# Side-chain replacements in a minibinder against a YkuD domain-containing protein

The binder covered a surface of strands and loops on its target, a YkuD domain-containing protein, where aromatic and aliphatic side chains lay among polar and charged ones. All structures and changes in binding described here were computed, not measured.

Target sequence: MRQVTIIVTSFTLANAHIPSYPDSQNYQILYRVPLYRIYVEGRDAANNLVQEDFEAIRFGVHKSTSSQPMVVGMAQAQTHTLSWEDISTMPGNAWRVYDGFFIHEGPEYPLNGNFGSIGCVEICGVSEWDRFNKVIKDLTGVNNYNQISNSNLLTAEYEIATRPPLIQV

Starting binder, 67 residues: RKYKVYSKDGIELTEEEVEKILDFAEPEGEPIAFPKEINGKLVVVEVELDEDGIYHIYLELLKEPLR

Predicted structure:
């Protein structure tokens, strides 16, 4: 069993279009948020350093009872051990990072505007969520999500990031 | 720290939960928002610090998954 680290970087690549959460406008009002580079790092069975890269939504948009939309997410540098969970408010299972922060499946097509965020890391792209979890299993050498969790094999390290500006599409 | 809690969904915070929110939030002149799990439910927490040094904590229950 080997340690694996997810690096949630501050490096922006492209953009996603997302509604606010909650979305009371039936996707008619969308916001532009950056996509961030995510790395999954570890060593394989031959002790070679492996780094796989992904892109993800890191910050979302919430419209609160204060009536103004605002950017949501974790901007501070933090490190957390992750657990695999069946979360009824997520599309399937997710990795819990800290409290209400998760890493989970994101949109296949980030510009389609049908996938919101409340500040969880959302792995974007066709089949990229499956590849993300396959890489974690391959690098830990463990093919069981609960065992990865119970053995504390997976950590996420958040780099400090500047909160993106609120930009309506 | 001085604070007020605003919940439109009947969500109540213990004093310990408020302290954790305020230790995490650090609203340096701008409001911040983040998800938190409270009593098994996902909630978006918004925190702002006003000019009188009072923290305002707004809670909104997440009703459905993001898709």
């Amino acid at each position: 069993m080997r340690q694996v680290t997810i690096i949630v970087t501050s490096f922006t690549l492209a953009n996603a279009h997302i509604p606010s959460y909650p979305d009371s406008q039936n996707y008619q009002i969308l916001y532009r948020v950056p996509l961030y580079r995510i790395y999954v790092e570890g060593r394989d069975a031959a002790n070679n350093l492996v780094q796989e890269d992904f892109e993800a939504i890191r910050f979302g948009v919430h419209k609160s009872t204060s009536s103004q939309p605002m950017v949501v997410g974790m901007a501070q540098a933090q490190t957390h051990t992750l657990s695999w969970e069946d979360i009824s408010t997520m599309p399937g299972n997710a990795w819990r990072v800290y409290d209400g922060f998760f890493i989970h499946e994101g949109p296949e097509y980030p510009l389609n505007g049908n996938f919101g965020s409340i500040g969880c890391v959302e792995i974007c792209g066709v089949s990229e969520w499956d590849r993300f979890n396959k890489v974690i299993k391959d690098l830990t050498g463990v093919n069981n999500y609960n065992q990865i969790s119970n053995s504390n094999l997976l950590t996420a390290e958040y780099e400090i990031a500047t909160r993106p500006p609120l930009i309506q599409v | 720290r001085k604070y007020k809690v605003y919940s439109k969904d009947g969500i109540e915070l213990t004093e310990e939960e408020v302290e954790k929110i305020l230790d995490f939030a650090e609203p340096e002149g701008e409001p911040i928002a983040f998800p938190k799990e409270i009593n098994g439910k996902l909630v978006v927490v918004e925190v702002e610090l006003d000019e009188d040094g009072i923290y305002h904590i707004y809670l909104e229950l997440l009703k459905e998954p993001l898709r």

The binder met this surface with its first helix, several strands and its C-terminal loop. Each variant was made from the template, meaning the best design so far. Replacements always refer to the binder, and target residues are identified as such.

## 1. P35F, K36M and V44M

In the binder's strands, P35 lay against target G100, F101 and I118, K36 formed a salt bridge with target D99, and V44 touched target H62 and I118. Following the replacements, predicted binding was greatly reduced. No reliable pose emerged, so crowding by the larger F35 and M44 remained only a possible cause.

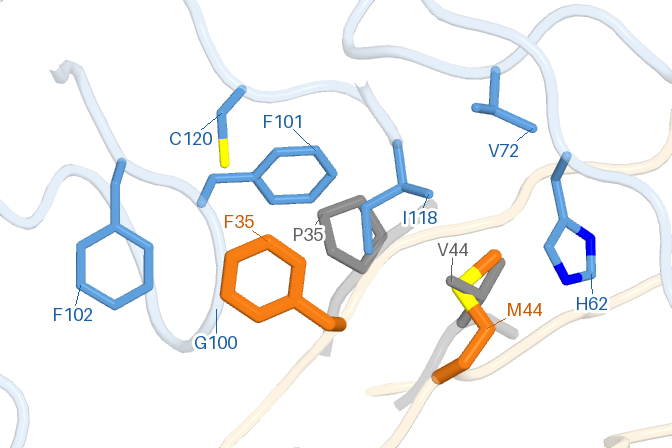
P35F and V44M near target H62, F101 and I118, with old side chains gray, new ones orange and target residues blue. Dashes in these pictures mark polar contacts in a single prediction; the discussion ignores those that don't recur across predictions.

## 2. E46M and P65I

Strand residue E46 rested on target M70, and loop residue P65 on target T89. This variant underperformed the template in modelled binding. M46 kept its partner, while the I65 backbone hydrogen-bonded to target Y21. The binder's V44 lost target I118, perhaps reflecting looser hydrophobic packing.

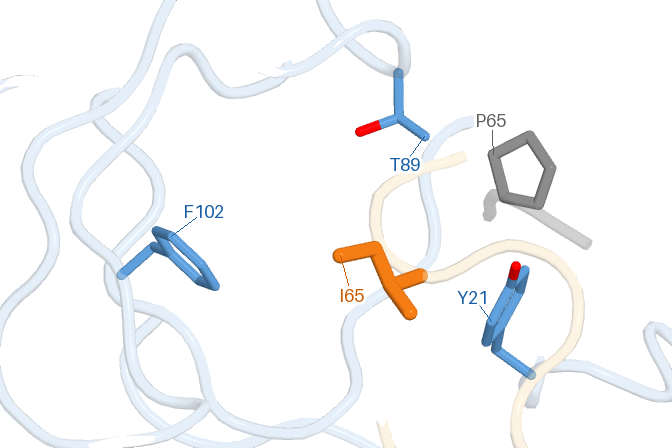
P65I near target Y21 and T89, with the old binder laid onto the new pose.

## 3. E64Q and P65Y

In the terminal loop, the E64 backbone bonded to target Y21, and P65 touched target T89. Relative to the template, predicted affinity was essentially neither raised nor lowered. Y65 reached target M90 and I118, whereas Q64 only grazed the surface, so new packing may have offset a lost hydrogen bond.

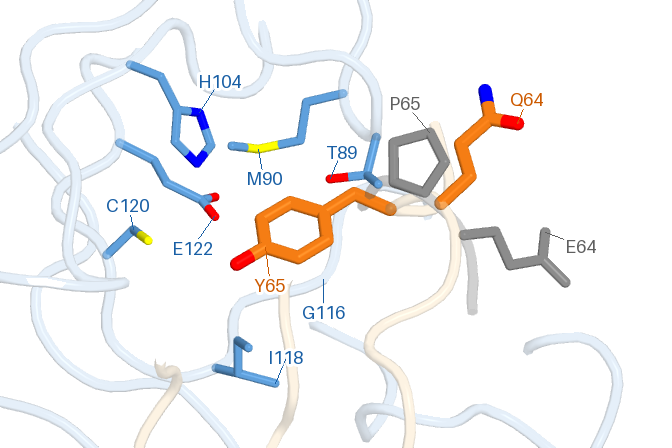
P65Y and E64Q with target T89, M90 and I118.

## 4. A33L and K36R

In the second strand, A33 sat against target M70 and V72 and shared a backbone hydrogen bond with target G73; K36 paired with target D99. Versus the template, the variant was predicted to bind far worse. It could not be placed reliably. Since arginine preserved the charge, leucine's bulk was the likelier, though unproven, cause.

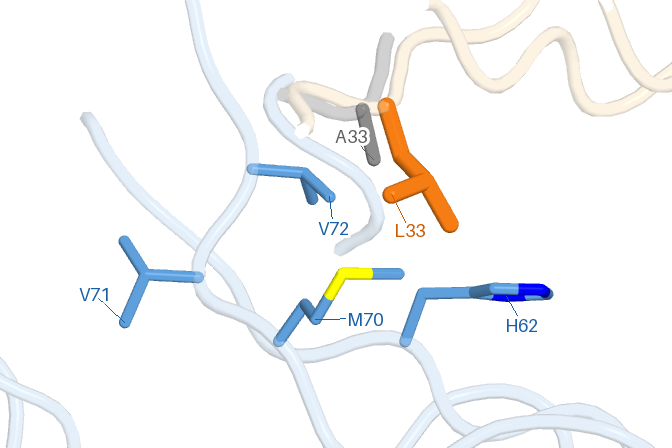
A33L beside target H62, M70 and V72.

## 5. P35K and R67Q

P35 occupied the patch around target F101, while the terminal R67 touched target P91 and bonded through its backbone to target Y27. With both replacements in place, computed binding fell. No dependable pose was obtained, although a charged lysine would plausibly suit that nonpolar patch poorly.

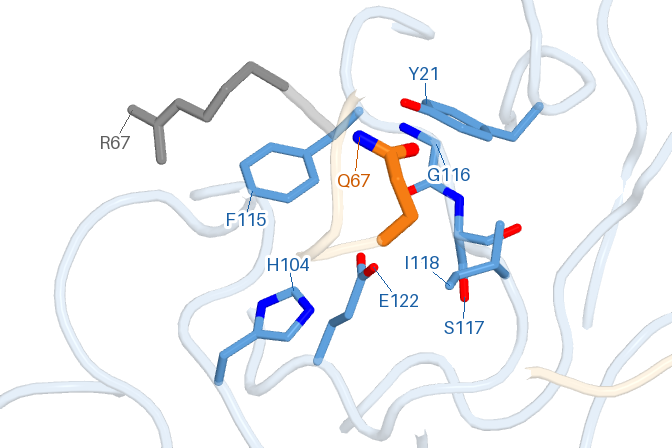
R67Q near target Y21 and F115, with the variant laid onto the earlier pose.

## 6. I32F and E64N

Strand residue I32 skimmed target M70 and R163, and the E64 backbone bonded to target Y21. Carrying these replacements, the binder was expected to bind like the template. N64 preserved the bond, which needed no particular side chain. F32 leaned on target R163 and the binder's helix gained hydrogen bonds, without evident benefit.

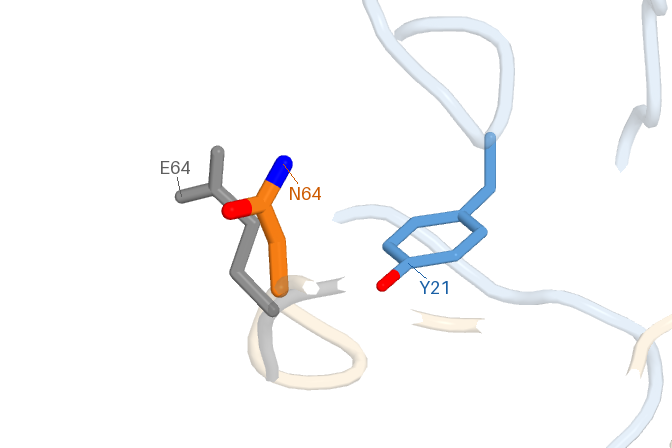
E64N beside target Y21.

## 7. P65R and R67H

P65 contacted target T89, and R67 target Y27 and P91. Following their replacement, predicted binding was practically unaltered. R65 bonded to the backbone of target S88 and M90, and H67 lay against target P91 and F115. The new bonds may have merely repaid the cost of displacing water.

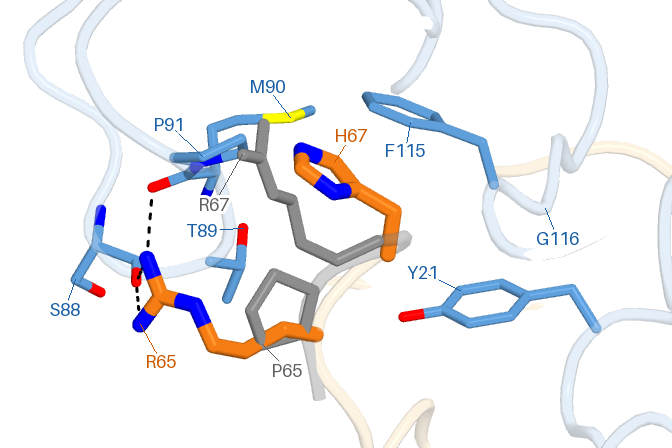
R67H and P65R with target S88, M90, P91 and F115.

## 8. P27K and L66I

Helix residue P27 had no lasting target contact, while loop residue L66 rested on target Y21 and I118. This variant outperformed the template in predicted binding and took its place. I66 kept the same partners, K27 reached target Q76, and the binder's E28 engaged target M74, A75 and Q76. Removing proline may have let the helix settle against this loop, although neither replacement was tested alone.

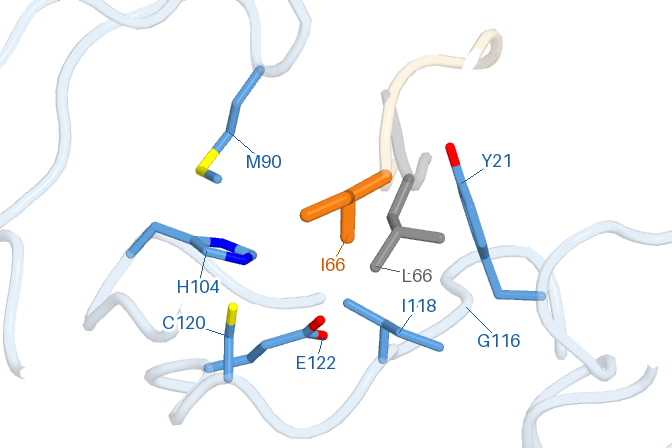
L66I with target Y21 and I118.

## 9. E60Q and I66L

Strand residue E60 now only brushed target S64, and I66 touched target Y21 and I118. Relative to the template, computed affinity hardly moved. Q60 made no persistent contact, and L66 retained target I118. That leucine could return without evident cost suggested that P27K had driven the preceding gain.

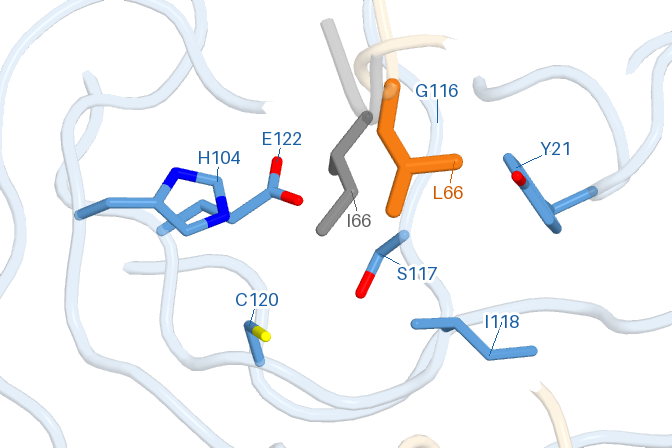
I66L with target Y21 and I118.

## 10. V44D and P65A

V44 lay on target H62 and I118, and P65 now on target P91. Versus the template, this variant was predicted to bind far better, and both replacements were kept. D44 hydrogen-bonded to target H62, while A65 touched target M90 and paired its backbone with that of target T89. A carboxylate suited to histidine and a backbone NH, which proline lacks, could both have contributed.

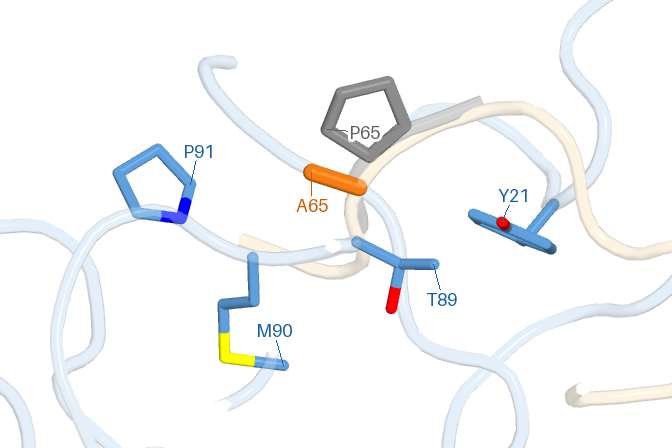
P65A beside target T89, M90 and P91.

## 11. E28I and A65I

Helix residue E28 touched target M74, hydrogen-bonded to target A75, Q76 and Q78, and formed a salt bridge with target R163. A65 engaged target T89 and M90. With both isoleucines in place, modelled binding fell steeply. I28 scarcely reached target R163, and the I65 backbone bonded to target Y21 instead. Losing glutamate's polar network probably mattered, though position 65 may have shared the blame.

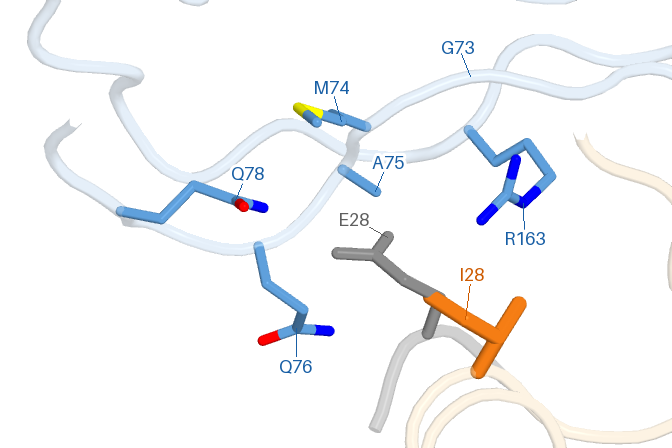
E28I with target A75, Q76, Q78 and R163.

## 12. I32F and E64S

I32 lay just within reach of target M70 and R163, and E64 contacted target Y21. Carrying both replacements, the binder was predicted to bind much like the template. F32 covered target V72, G73 and R163, while the new serine lost target Y21. As in variant 6, extra aromatic contact brought no apparent advantage.

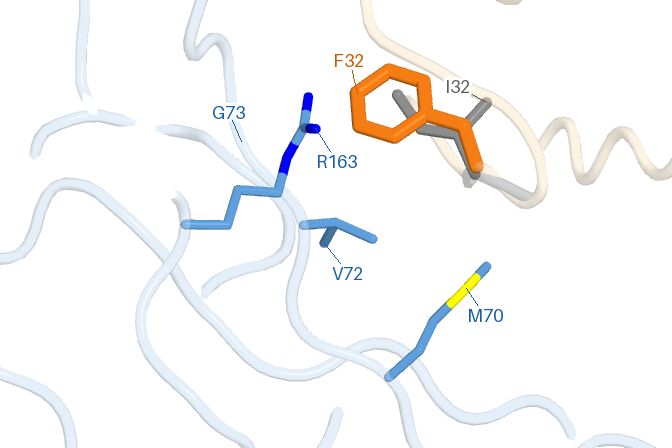
I32F with target V72, G73 and R163.

## 13. K36M, L49V and K63P

K36 formed its salt bridge with target D99, while strand residue L49 and loop residue K63 had no stable target partners. Following these replacements, predicted binding was enhanced, and the variant became the template. M36 still touched target D99, whose salt bridge passed to the binder's K20. P63 met target P22 and perhaps stiffened the loop, although A65 lost its backbone bond. V49 stayed out of contact. Credit could not be apportioned, but K36M now seemed unlikely to explain variant 1 alone.

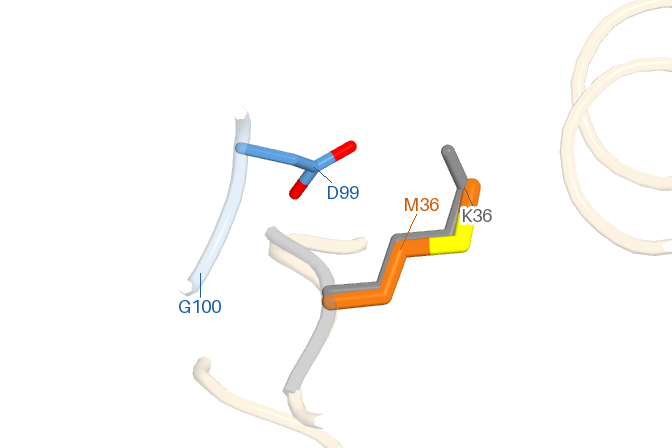
K36M beside target D99 and G100.

## 14. F34H and D44S

Strand residue F34 lay against target F101, while D44 touched target P22 and bonded to target H62. The variant underperformed the template in computed binding. H34 kept its partner, and S44 kept the hydrogen bond but lost the packing. A more polar ring at 34, or a smaller, uncharged residue at 44, could have been responsible.

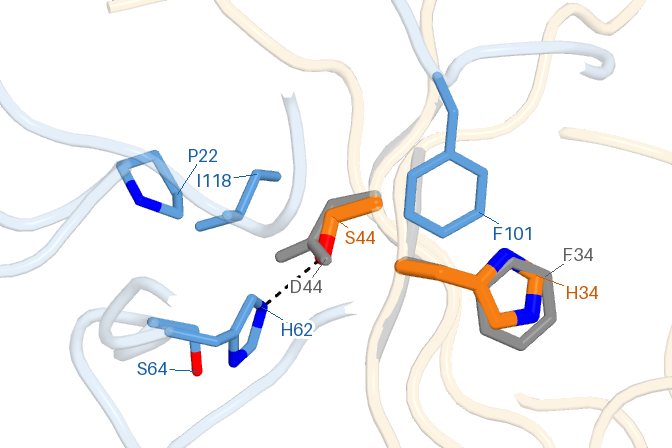
D44S and F34H with target P22, H62 and F101.

## 15. E28P and L62Y

E28 held its network around target Q76 and R163, and loop residue L62 touched target Y21, P22 and I118. Relative to the template, predicted affinity was sharply lowered. Y62 kept those neighbours, but P28 only grazed target Q76. The binder shifted, losing contacts with target M70 and F102. Proline removed the carboxylate and may also have distorted the helix.

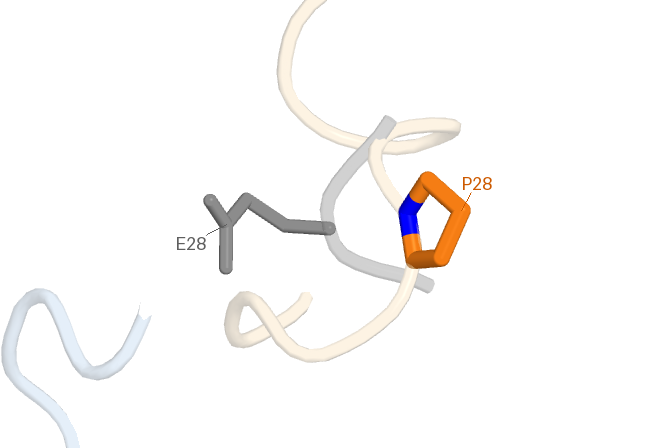
E28P, with the old binder laid onto the new pose and no target residue near enough to draw.

## 16. E28D and A65L

E28 linked target A75, Q76, Q78 and R163, whereas A65 by now scarcely met target T89. Versus the template, the variant was expected to bind far worse. D28 retained only the salt bridge, and the binder's F24 and K27 lost contacts. L65 gained packing against target Y21, M90 and G116, so aspartate's shorter reach seemed the likelier cause.

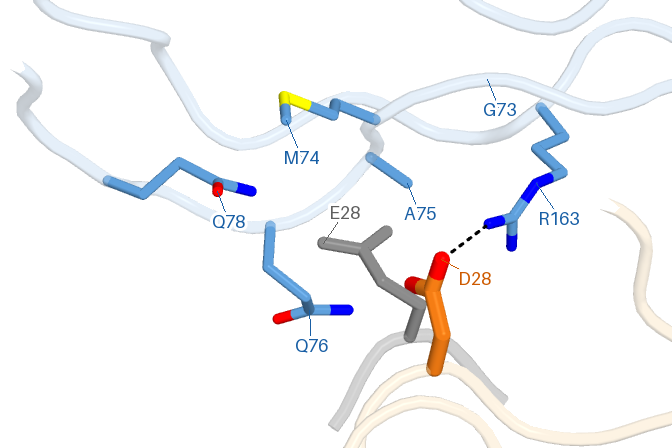
E28D with target A75, Q76, Q78 and R163.

## The final design and the target's preferences

Variant 13 was the best design, predicted to bind far better than the start through a confidently modelled interface. It carried P27K, K36M, V44D, L49V, K63P, P65A and L66I.

Final sequence: RKYKVYSKDGIELTEEEVEKILDFAEKEGEPIAFPMEINGKLVDVEVEVDEDGIYHIYLELLPEAIR

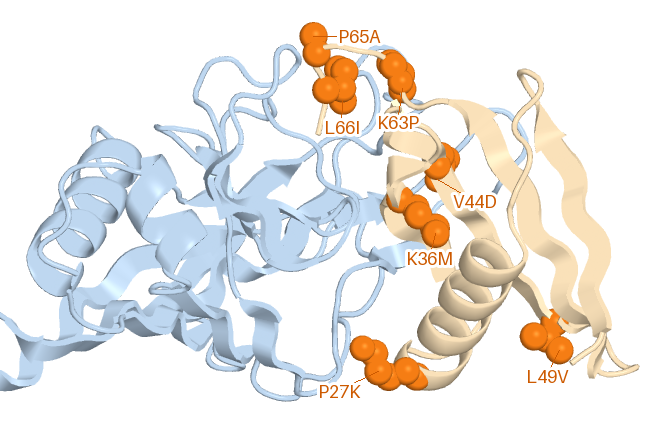
The final complex, with the target pale blue, the binder pale orange and side chains differing from the start as orange spheres.

The predictions favored a binder helix with glutamate at 28, long enough to reach both the target's A75–Q78 segment and R163, supported by lysines at 20 and 27. They favored nonpolar F24, F34 and P35 around target F101, and L62 against target Y21, P22 and I118. Acidic residues at 37 and 44 complemented target R96 and H62, respectively, while proline at 63 and alanine at 65 accompanied gains. Positions 32 and 64 tolerated change.

Because replacements always came in groups, the cautions remained inferences: the predictions disfavored shortening or removing the acid at 28, adding bulk at 33 or 35, placing charge at 35, and combining a polar ring at 34 with serine at 44.